The target is an immunity 8 family protein from Betaproteobacteria. Its binding site is a surface of strands and loops, with a helix at one edge.

Target sequence: MRAQLKEMYSLQIPEMLKDFRPEASRNFGISIRLMIGPEGADQSESFDILVCTPTWIQDRLREEGCIWGRHMLITQEYDYKLILQSLSAYISSCTGKDWDEVANKVARIAAWEFEDYRPLN

Starting antibody Fv: VH: QVQLPESGPRLVKPSETLSLTCSVSGESIDGSFYSWTWIRQHPGKGLEWIGNIWQYFLTSYSPSLKTRLTISIDTSKNQFYLRLNSATAADTAVYYCARLNQRSHPPRDGHNGMDVWGQGTTVTVSS VL: DIVMTQSPLSLPVTPGEPASISCRSSQSLRRHKHHEFLDWYLQKPGQSPQLLIYLASHRASGVPDRFSGSGSGTYFTLKISRVEAEDVGVYYCMQGFFAPYTFGQGTKVEIK

Backbone model:
Amino acid sequence: MRAQLKEMYSLQIPEMLKDFRPEASRNFGISIRLMIGPEGADQSESFDILVCTPTWIQDRLREEGCIWGRHMLITQEYDYKLILQSLSAYISSCTGKDWDEVANKVARIAAWEFEDYRPLN
Amino acid sequence: QVQLPESGPRLVKPSETLSLTCSVSGESIDGSFYSWTWIRQHPGKGLEWIGNIWQYFLTSYSPSLKTRLTISIDTSKNQFYLRLNSATAADTAVYYCARLNQRSHPPRDGHNGMDVWGQGTTVTVSS
Amino acid sequence: DIVMTQSPLSLPVTPGEPASISCRSSQSLRRHKHHEFLDWYLQKPGQSPQLLIYLASHRASGVPDRFSGSGSGTYFTLKISRVEAEDVGVYYCMQGFFAPYTFGQGTKVEIK
């Protein structure tokens, strides 16, 4: 079983990510929703990743003191094709015997909506 | 079990800052796929979304309020805050905080939407 | 901003009868083939709003099965198969497609 990126979008911006033009291409931070599921199937689950720039991180550190660096893709500027290619490359490398194994590998770079889920015994 | 009581002054003078606290109990405020929302309701009117805060301190505000509005979070206190500068009588309303659940998959007990609300607090702006 | 328009704005009902409320959006609320970013909320008299339906058609936990949601794109419907006295209040649709999130005007449901 292999992971496949089915769609990506942000709940914070009104346009498609391919058409998005941040006010400052070298100073932005947006949360991107990744819909990821098994290759060849219709199912998908939500994974969230912050895409941001070093300048954006610097500004946040000035305000907050420190921030956790989990589930981030750091890029020099907003480049939709580079973001899509980078995410797709990692996601397509996530393989395993079942979906939970695959999803836990994807969870190394993006927050999985069912991370640490345990069924009742 | 998750509860979101709002607190803060019930009377605010014009030109002063309206400040409210939402205290989150029963879960951690820094969980993934939850974000934290302020909504208000003017007397006799409908619901108005006023702002939201996500992970990494990302915020979005209602366009009509954004020049006066700040939403912030303190994970160590498990609280998030509303701050509305230069209050006017038009800001008189019931203010609600809510948890916005942004999970997409119901078969794994996923919810979506504002699935937990505070009880609401009335704020009056008058001299 | 996405404009949400509810109809009717007032809905007098007789207990035991069905009820239907519609909600239209000024643009499509679909971002994924299974996700219509439309919620329904009920505000009972004197209470905070409560979630009834999310993603257009999914009942929230604890919501009776007499409530159902349907629709896609720009047109959505909330149905109550048999209205009970406890169902009175104001019903709101809300789009969660992108911020700023927006509510419909509300539909007041009351016993006639």
């Amino acid at each position: 079983m292999r992971a496949q990126l089915k769609e990506m979008y942000s709940l914070q911006i009104p346009e498609m990510l391919k058409d998005f033009r941040p006010e400052a291409s070298r100073n932005f931070g947006i949360s991107i929703r990744l819909m990821i599921g098994p290759e060849g199937a219709d199912q998908s689950e939500s994974f969230d990743i912050l895409v941001c720039t070093p300048t954006w991180i610097q500004d946040r550190l000035r305000e907050e003191g420190c921030i956790w660096g989990r589930h981030m893709l750091i890029t020099q500027e907003y480049d939709y094709k580079l973001i899509l290619q980078s995410l797709s490359a990692y996601i397509s490398s996530c393989t395993g015997k079942d979906w939970d194994e695959v999803a836990n590998k994807v969870a190394r770079i993006a927050a999985w909506e069912f991370e640490d889920y345990r069924p009742l015994n | 079990q998750v509860q979101l009581p709002e607190s803060g002054p019930r009377l605010v003078k014009p030109s002063e800052t309206l400040s409210l606290t939402c205290s989150v109990s029963g879960e951690s405020i820094d969980g993934s796929f939850y974000s934290w929302t302020w909504i208000r309701q003017h007397p006799g009117k409908g619901l108005e979304w006023i702002g939201n805060i996500w992970q990494y301190f990302l915020t979005s505000y209602s366009p009509s309020l954004k020049t006066r509005l700040t939403i912030s979070i303190d994970t160590s206190k498990n609280q998030f805050y509303l701050r509305l500068n230069s209050a006017t009588a038009a800001d008189t309303a019931v203010y609600y905080c809510a948890r916005l659940n942004q999970r997409s998959h119901p078969p794994r007990d996923g919810h979506n939407g504002m699935d937990v609300w505070g009880q609401g607090t009335t704020v009056t702006v008058s001299s | 901003d996405i404009v949400m328009t509810q109809s009717p704005l007032s809905l007098p009902v007789t207990p035991g009868e069905p009820a239907s409320i519609s909600c239209r959006s000024s643009q499509s609320l679909r971002r994924h083939k299974h996700h219509e970013f439309l919620d329904w909320y009920l505000q009972k008299p004197g209470q905070s709003p409560q979630l009834l339906i999310y993603l257009a058609s999914h009942r929230a936990s604890g919501v009776p099965d007499r409530f159902s949601g349907s629709g896609s794109g720009t047109y959505f419907t909330l149905k109550i198969s048999r209205v009970e006295a406890e169902d009175v209040g104001v019903y709101y649709c809300m789009q969660g497609f992108f911020a700023p999130y927006t509510f419909g005007q509300g539909t007041k449901v009351e016993i006639k």

Binder residues are marked HC (heavy chain) or LC (light chain), and unmarked residues belong to the target. Numbering is sequential along each chain. All structures and binding effects here are model predictions, not experimental findings. Each candidate is made from, and compared with, the best design so far, called the reference.

Problem: After swapping S to T at HC position 104 and A to V at LC position 99, how does binding compare with the reference?

Solution: It is predicted to be better, so this candidate becomes the reference. In CDR-H3, HC T104 keeps serine's hydroxyl and its hydrogen bonds to S46 and E113. In CDR-L3, LC V99 trades a backbone hydrogen bond with L11 for packing against Q12 and I13. The added bulk may improve the fit, though neither swap is tested alone.

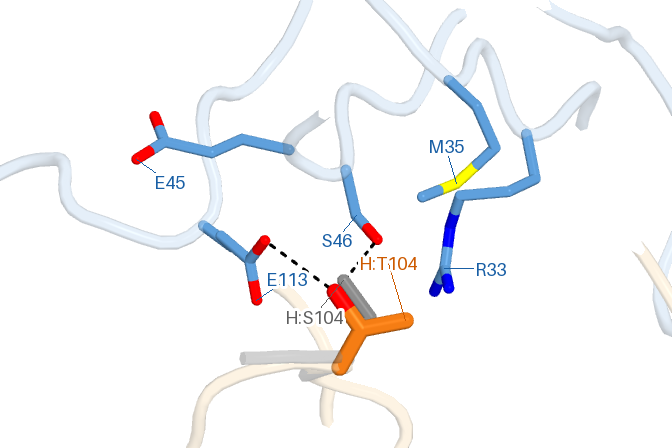
S to T at HC position 104 near target S46 and E113, with the old side chain gray, the new one orange and the target blue. Throughout, dashed lines are the polar contacts of just the one model drawn; some don't hold up in repeat predictions, and the text doesn't count them.

Problem: How does a candidate with F to R at LC position 98 and V to P at LC position 99 fare?

Solution: It fares about equally in the prediction, and the reference stays. LC R98 keeps phenylalanine's contact with P14 but loses E15, while LC P99 extends valine's packing to the whole stretch from L11 to P14. These changes may offset each other.

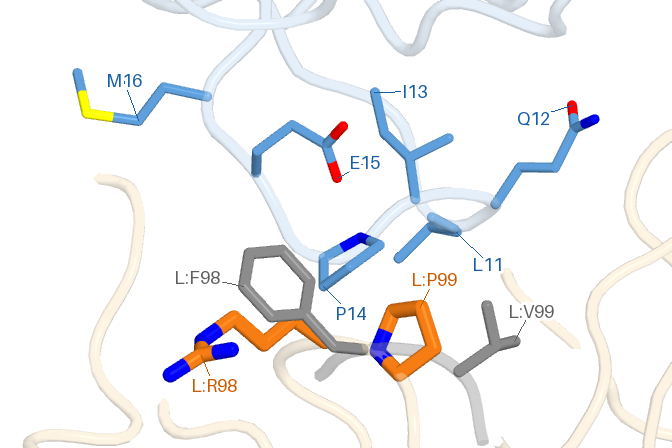
F to R at LC position 98 and V to P at LC position 99, beside target L11 through M16.

Problem: Would you expect L to F at HC position 58 and K to M at LC position 33 to help engage the target?

Solution: No, they should hinder engagement greatly, and both are dropped. In CDR-H2, HC F58 loses S31 but reaches G29, I30 and L50. In CDR-L1, LC M33 touches D42 without lysine's salt bridge. HC H105 also loses contacts with E113, so the larger ring may be unsettling the fit.

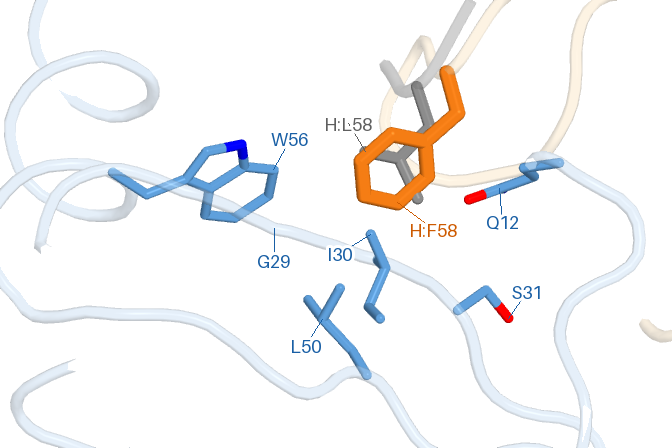
L to F at HC position 58, near target I30, S31, L50 and W56.

Problem: Could F to L at HC position 33 and V to A at LC position 99 cost the binder some grip?

Solution: Yes, the predicted grip loosens sharply, and the reference stays. HC F33 in CDR-H1 lies against R33, S46 through D48 and A111 through E113, whereas leucine makes no lasting contact. LC A99 only grazes its loop. This patch seems to suit a broad, flat ring, although the two losses cannot be separated.

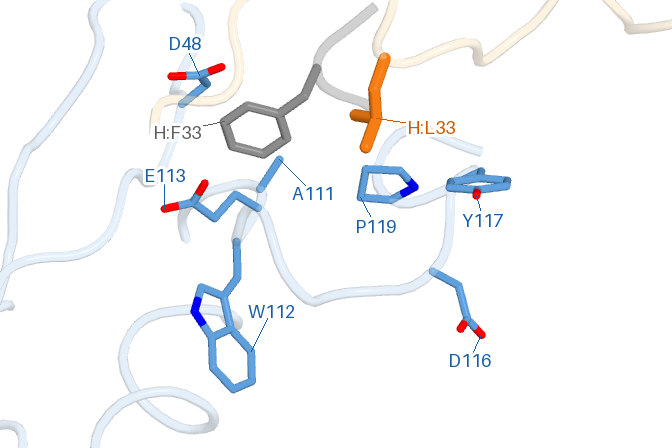
F to L at HC position 33, near target D48, A111, W112 and E113.

Problem: Do P to G at HC position 107 and Y to P at LC position 101 do anything to binding?

Solution: Yes, they are predicted to weaken it, and neither is kept. HC P107 rests on Y117, which glycine only brushes. LC P101 loses tyrosine's hydrogen bond to the L11 backbone. New backbone bonds from CDR-H3 apparently fail to compensate, perhaps because HC R108 now sits near the like-charged R118.

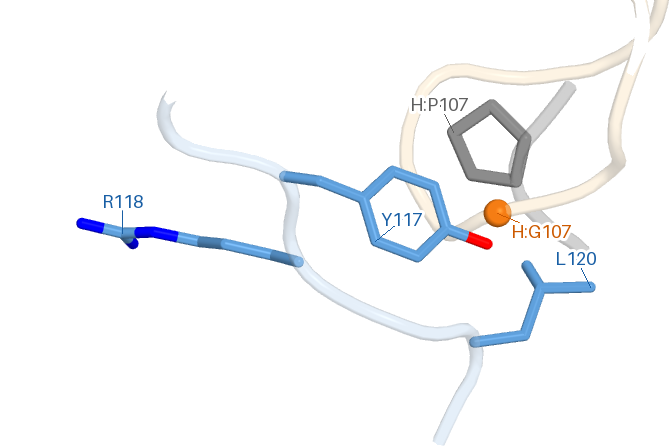
P to G at HC position 107, near target Y117, R118 and L120.

Problem: Could Y to Q at HC position 56 and T to A at HC position 104 boost binding?

Solution: No, predicted binding stays level, and the reference stands. HC Q56 keeps L50 but loses M72 and the hydrogen bond to the R70 backbone. HC A104 gives up the hydroxyl's bonds, retains its backbone bond to E113 and touches M35. The contacts do not explain why these losses cost so little.

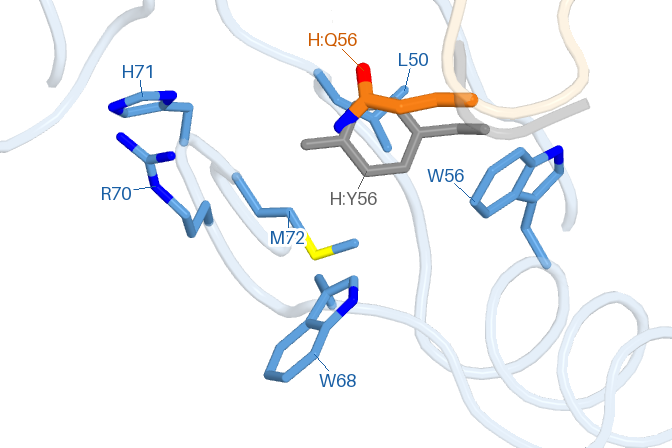
Y to Q at HC position 56, near target L50, R70 and M72.

Problem: Following H to N at HC position 105 and K to S at LC position 33, how does binding compare?

Solution: It is predicted to be better, making this the new reference. HC N105 keeps histidine's contacts with E113 and F114, and trades packing on E45 for a hydrogen bond to the S44 backbone. LC S33 gives up the D42 salt bridge, bonds to E7 through its backbone and touches M35. Compact polar groups may suit this area, and that salt bridge appears dispensable.

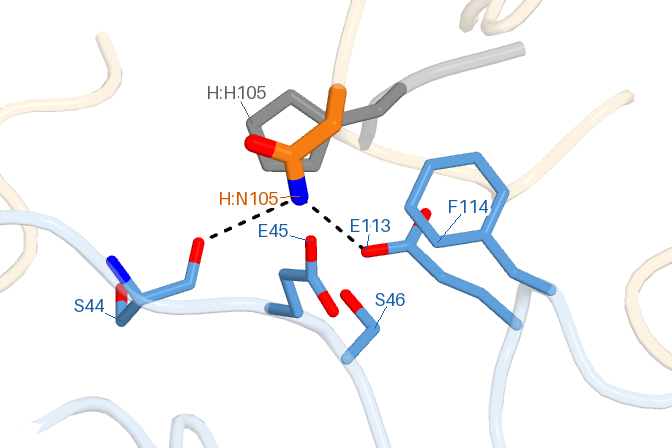
H to N at HC position 105, near target S44, E113 and F114.

Problem: How does Y to V at HC position 56, together with Q to R at HC position 102, fare?

Solution: It fares far worse in the model and is discarded. HC V56 keeps L50 but loses the R70 bond, as glutamine did without an overall penalty. HC R102 retains the backbone bond to R33 and touches L11, but brings a positive charge close to R33. Repulsion is a plausible, unproven cause.

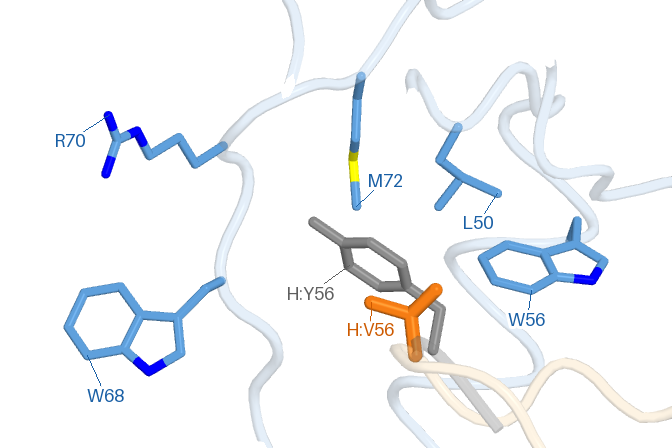
Y to V at HC position 56, near target L50, R70 and M72.

Problem: Would you expect H to V at LC position 32 and G to D at LC position 96 to help engagement?

Solution: Yes, they are predicted to help, and both enter the reference. LC V32 keeps histidine's contacts with E7 and adds packing against K6 and M35, whose long chains can suit a nonpolar partner. Neighbouring LC S33 shifts to hydrogen-bond with D42 and S44. LC position 96 has no lasting target contact before or after, so any contribution is probably indirect.

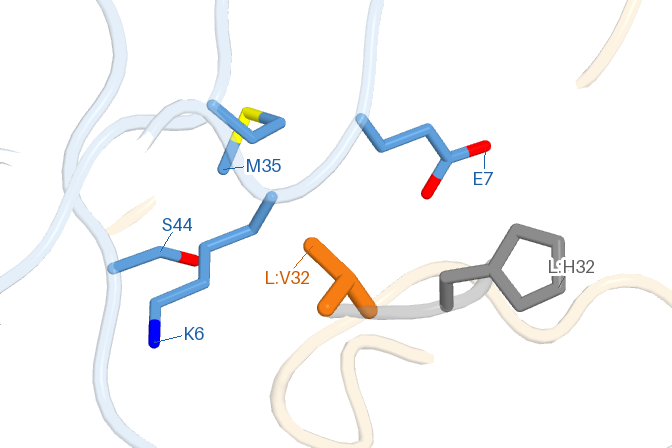
H to V at LC position 32, near target K6, E7 and M35.

Problem: Could S to F at HC position 32 and S to A at HC position 60 cost some grip?

Solution: No, the modelled grip stays as before, and so does the reference. HC F32 reaches H71 and A111, where serine had no stable contact. HC position 60 only skims Q12 either way. Extra contact does not necessarily bring a gain.

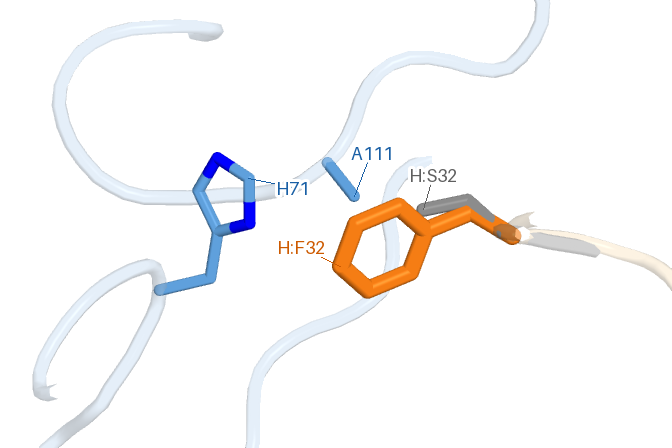
S to F at HC position 32, near target H71 and A111.

Problem: Does S to F at HC position 32 do anything when paired with D to G at HC position 109?

Solution: Not really, the pair is predicted to be neutral and is not kept. The ring again meets H71 and A111, and HC G109 gains a backbone bond to Y117 that aspartate lacked. However, HC N105 turns from S44 and E113 toward E45, possibly cancelling any benefit.

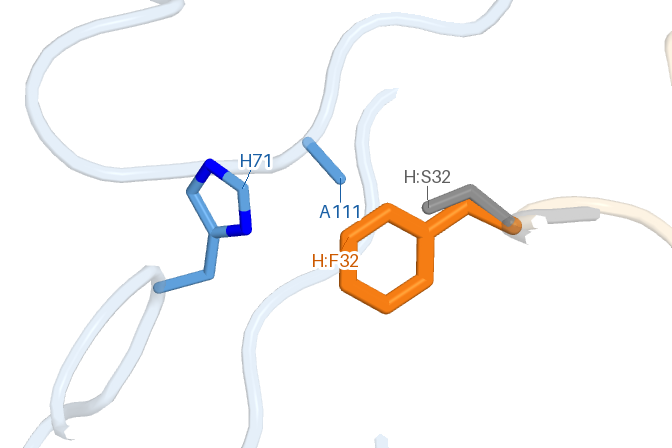
S to F at HC position 32 in this pairing, near target H71 and A111.

Problem: Could R to L at HC position 103 and F to M at LC position 98 boost binding?

Solution: No, they likely reduce predicted binding, and the reference stays. LC M98 preserves the contacts with P14 and E15. HC L103 still touches E113 but cannot make arginine's hydrogen bond to its backbone, and HC F33 loses some packing. The missing donor may matter.

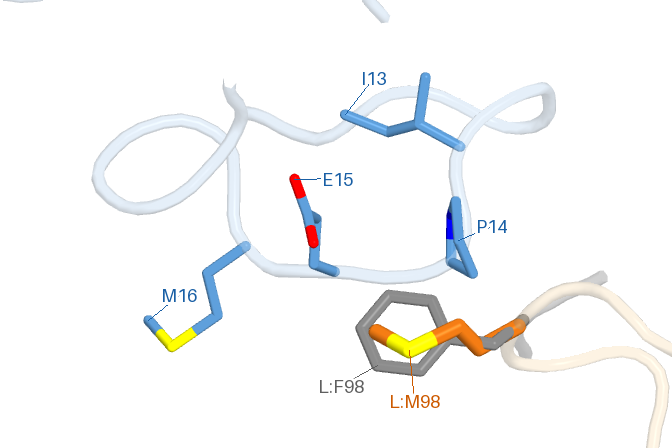
F to M at LC position 98, near target P14 and E15.

Problem: Following S to T at LC position 33 and F to A at LC position 98, how does binding compare?

Solution: It is computed to be comparable, leaving the reference unchanged. LC T33 exchanges serine's bonds to D42 and S44 for packing on M35. LC A98 loses E15 but still touches P14, suggesting that a ring is optional there.

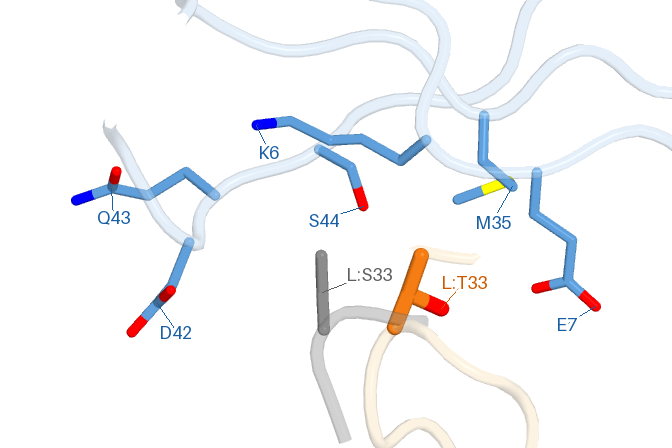
S to T at LC position 33, near target M35, D42 and S44.

Problem: How does R to K at LC position 31, with F to Y at LC position 98, fare?

Solution: It is predicted to fare worse and is set aside. LC K31 stays against Y9 but loses arginine's salt bridge with E7, perhaps for lack of reach. LC V32 also loses K6 and M35. LC Y98 keeps P14 and loses E15, a change tolerated in other candidates.

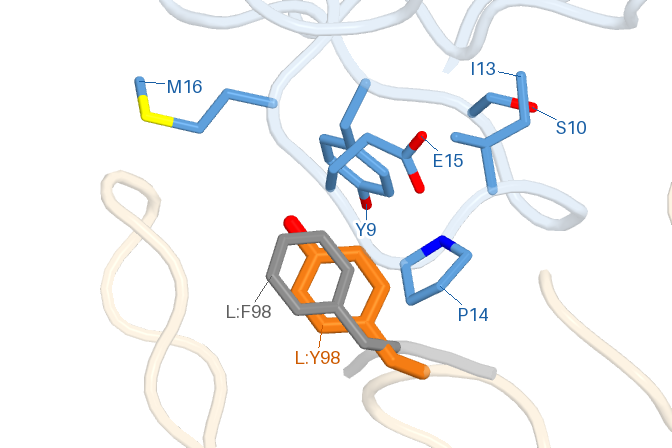
F to Y at LC position 98, near target P14 and E15.

Problem: Would you expect Y to D at HC position 56 and T to V at HC position 59 to help engagement?

Solution: No, they are expected to hinder it, and neither is kept. HC D56 loses all of tyrosine's contacts, including the L50 packing that glutamine and valine retained. A short, charged side chain probably suits that nonpolar spot poorly. HC V59 loses only a glancing contact with Q12.

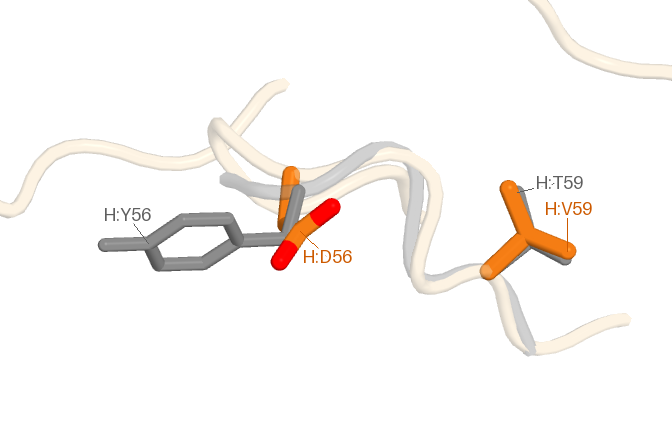
Y to D at HC position 56 and T to V at HC position 59, with the old binder laid onto the new pose and no target residue close enough to draw.

The best design carries HC T104 and N105 with LC V32, S33, D96 and V99. It is predicted to bind far better than the starting antibody, with a confidently modelled interface.

Final design: VH: QVQLPESGPRLVKPSETLSLTCSVSGESIDGSFYSWTWIRQHPGKGLEWIGNIWQYFLTSYSPSLKTRLTISIDTSKNQFYLRLNSATAADTAVYYCARLNQRTNPPRDGHNGMDVWGQGTTVTVSS VL: DIVMTQSPLSLPVTPGEPASISCRSSQSLRRVSHHEFLDWYLQKPGQSPQLLIYLASHRASGVPDRFSGSGSGTYFTLKISRVEAEDVGVYYCMQDFFVPYTFGQGTKVEIK

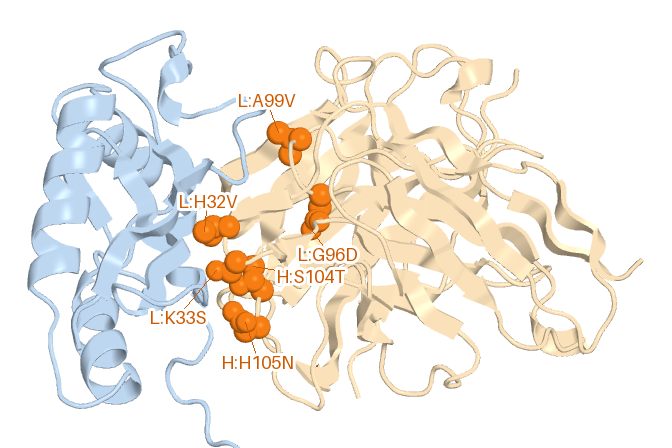
The final complex, with the target pale blue, the binder pale orange and side chains that differ from the start as orange spheres.

Although every swap is tested in a pair, the predictions favor a consistent arrangement. An aromatic HC F33 covers the patch around F47 and W112. HC R103 and compact polar residues at HC positions 104 and 105 hydrogen-bond around E113, while HC P107 rests on Y117. On the light chain, LC R31 pairs with E7, LC V32 packs against K6 and M35, a small hydroxyl residue occupies LC position 33, and valine or proline at LC position 99 meets the loop around I13. LC position 98 appears more forgiving.

The predictions argue against shrinking HC F33, enlarging HC L58, removing the side chains of HC P107 and LC Y101, or placing a positive charge beside R33 or a negative one toward L50.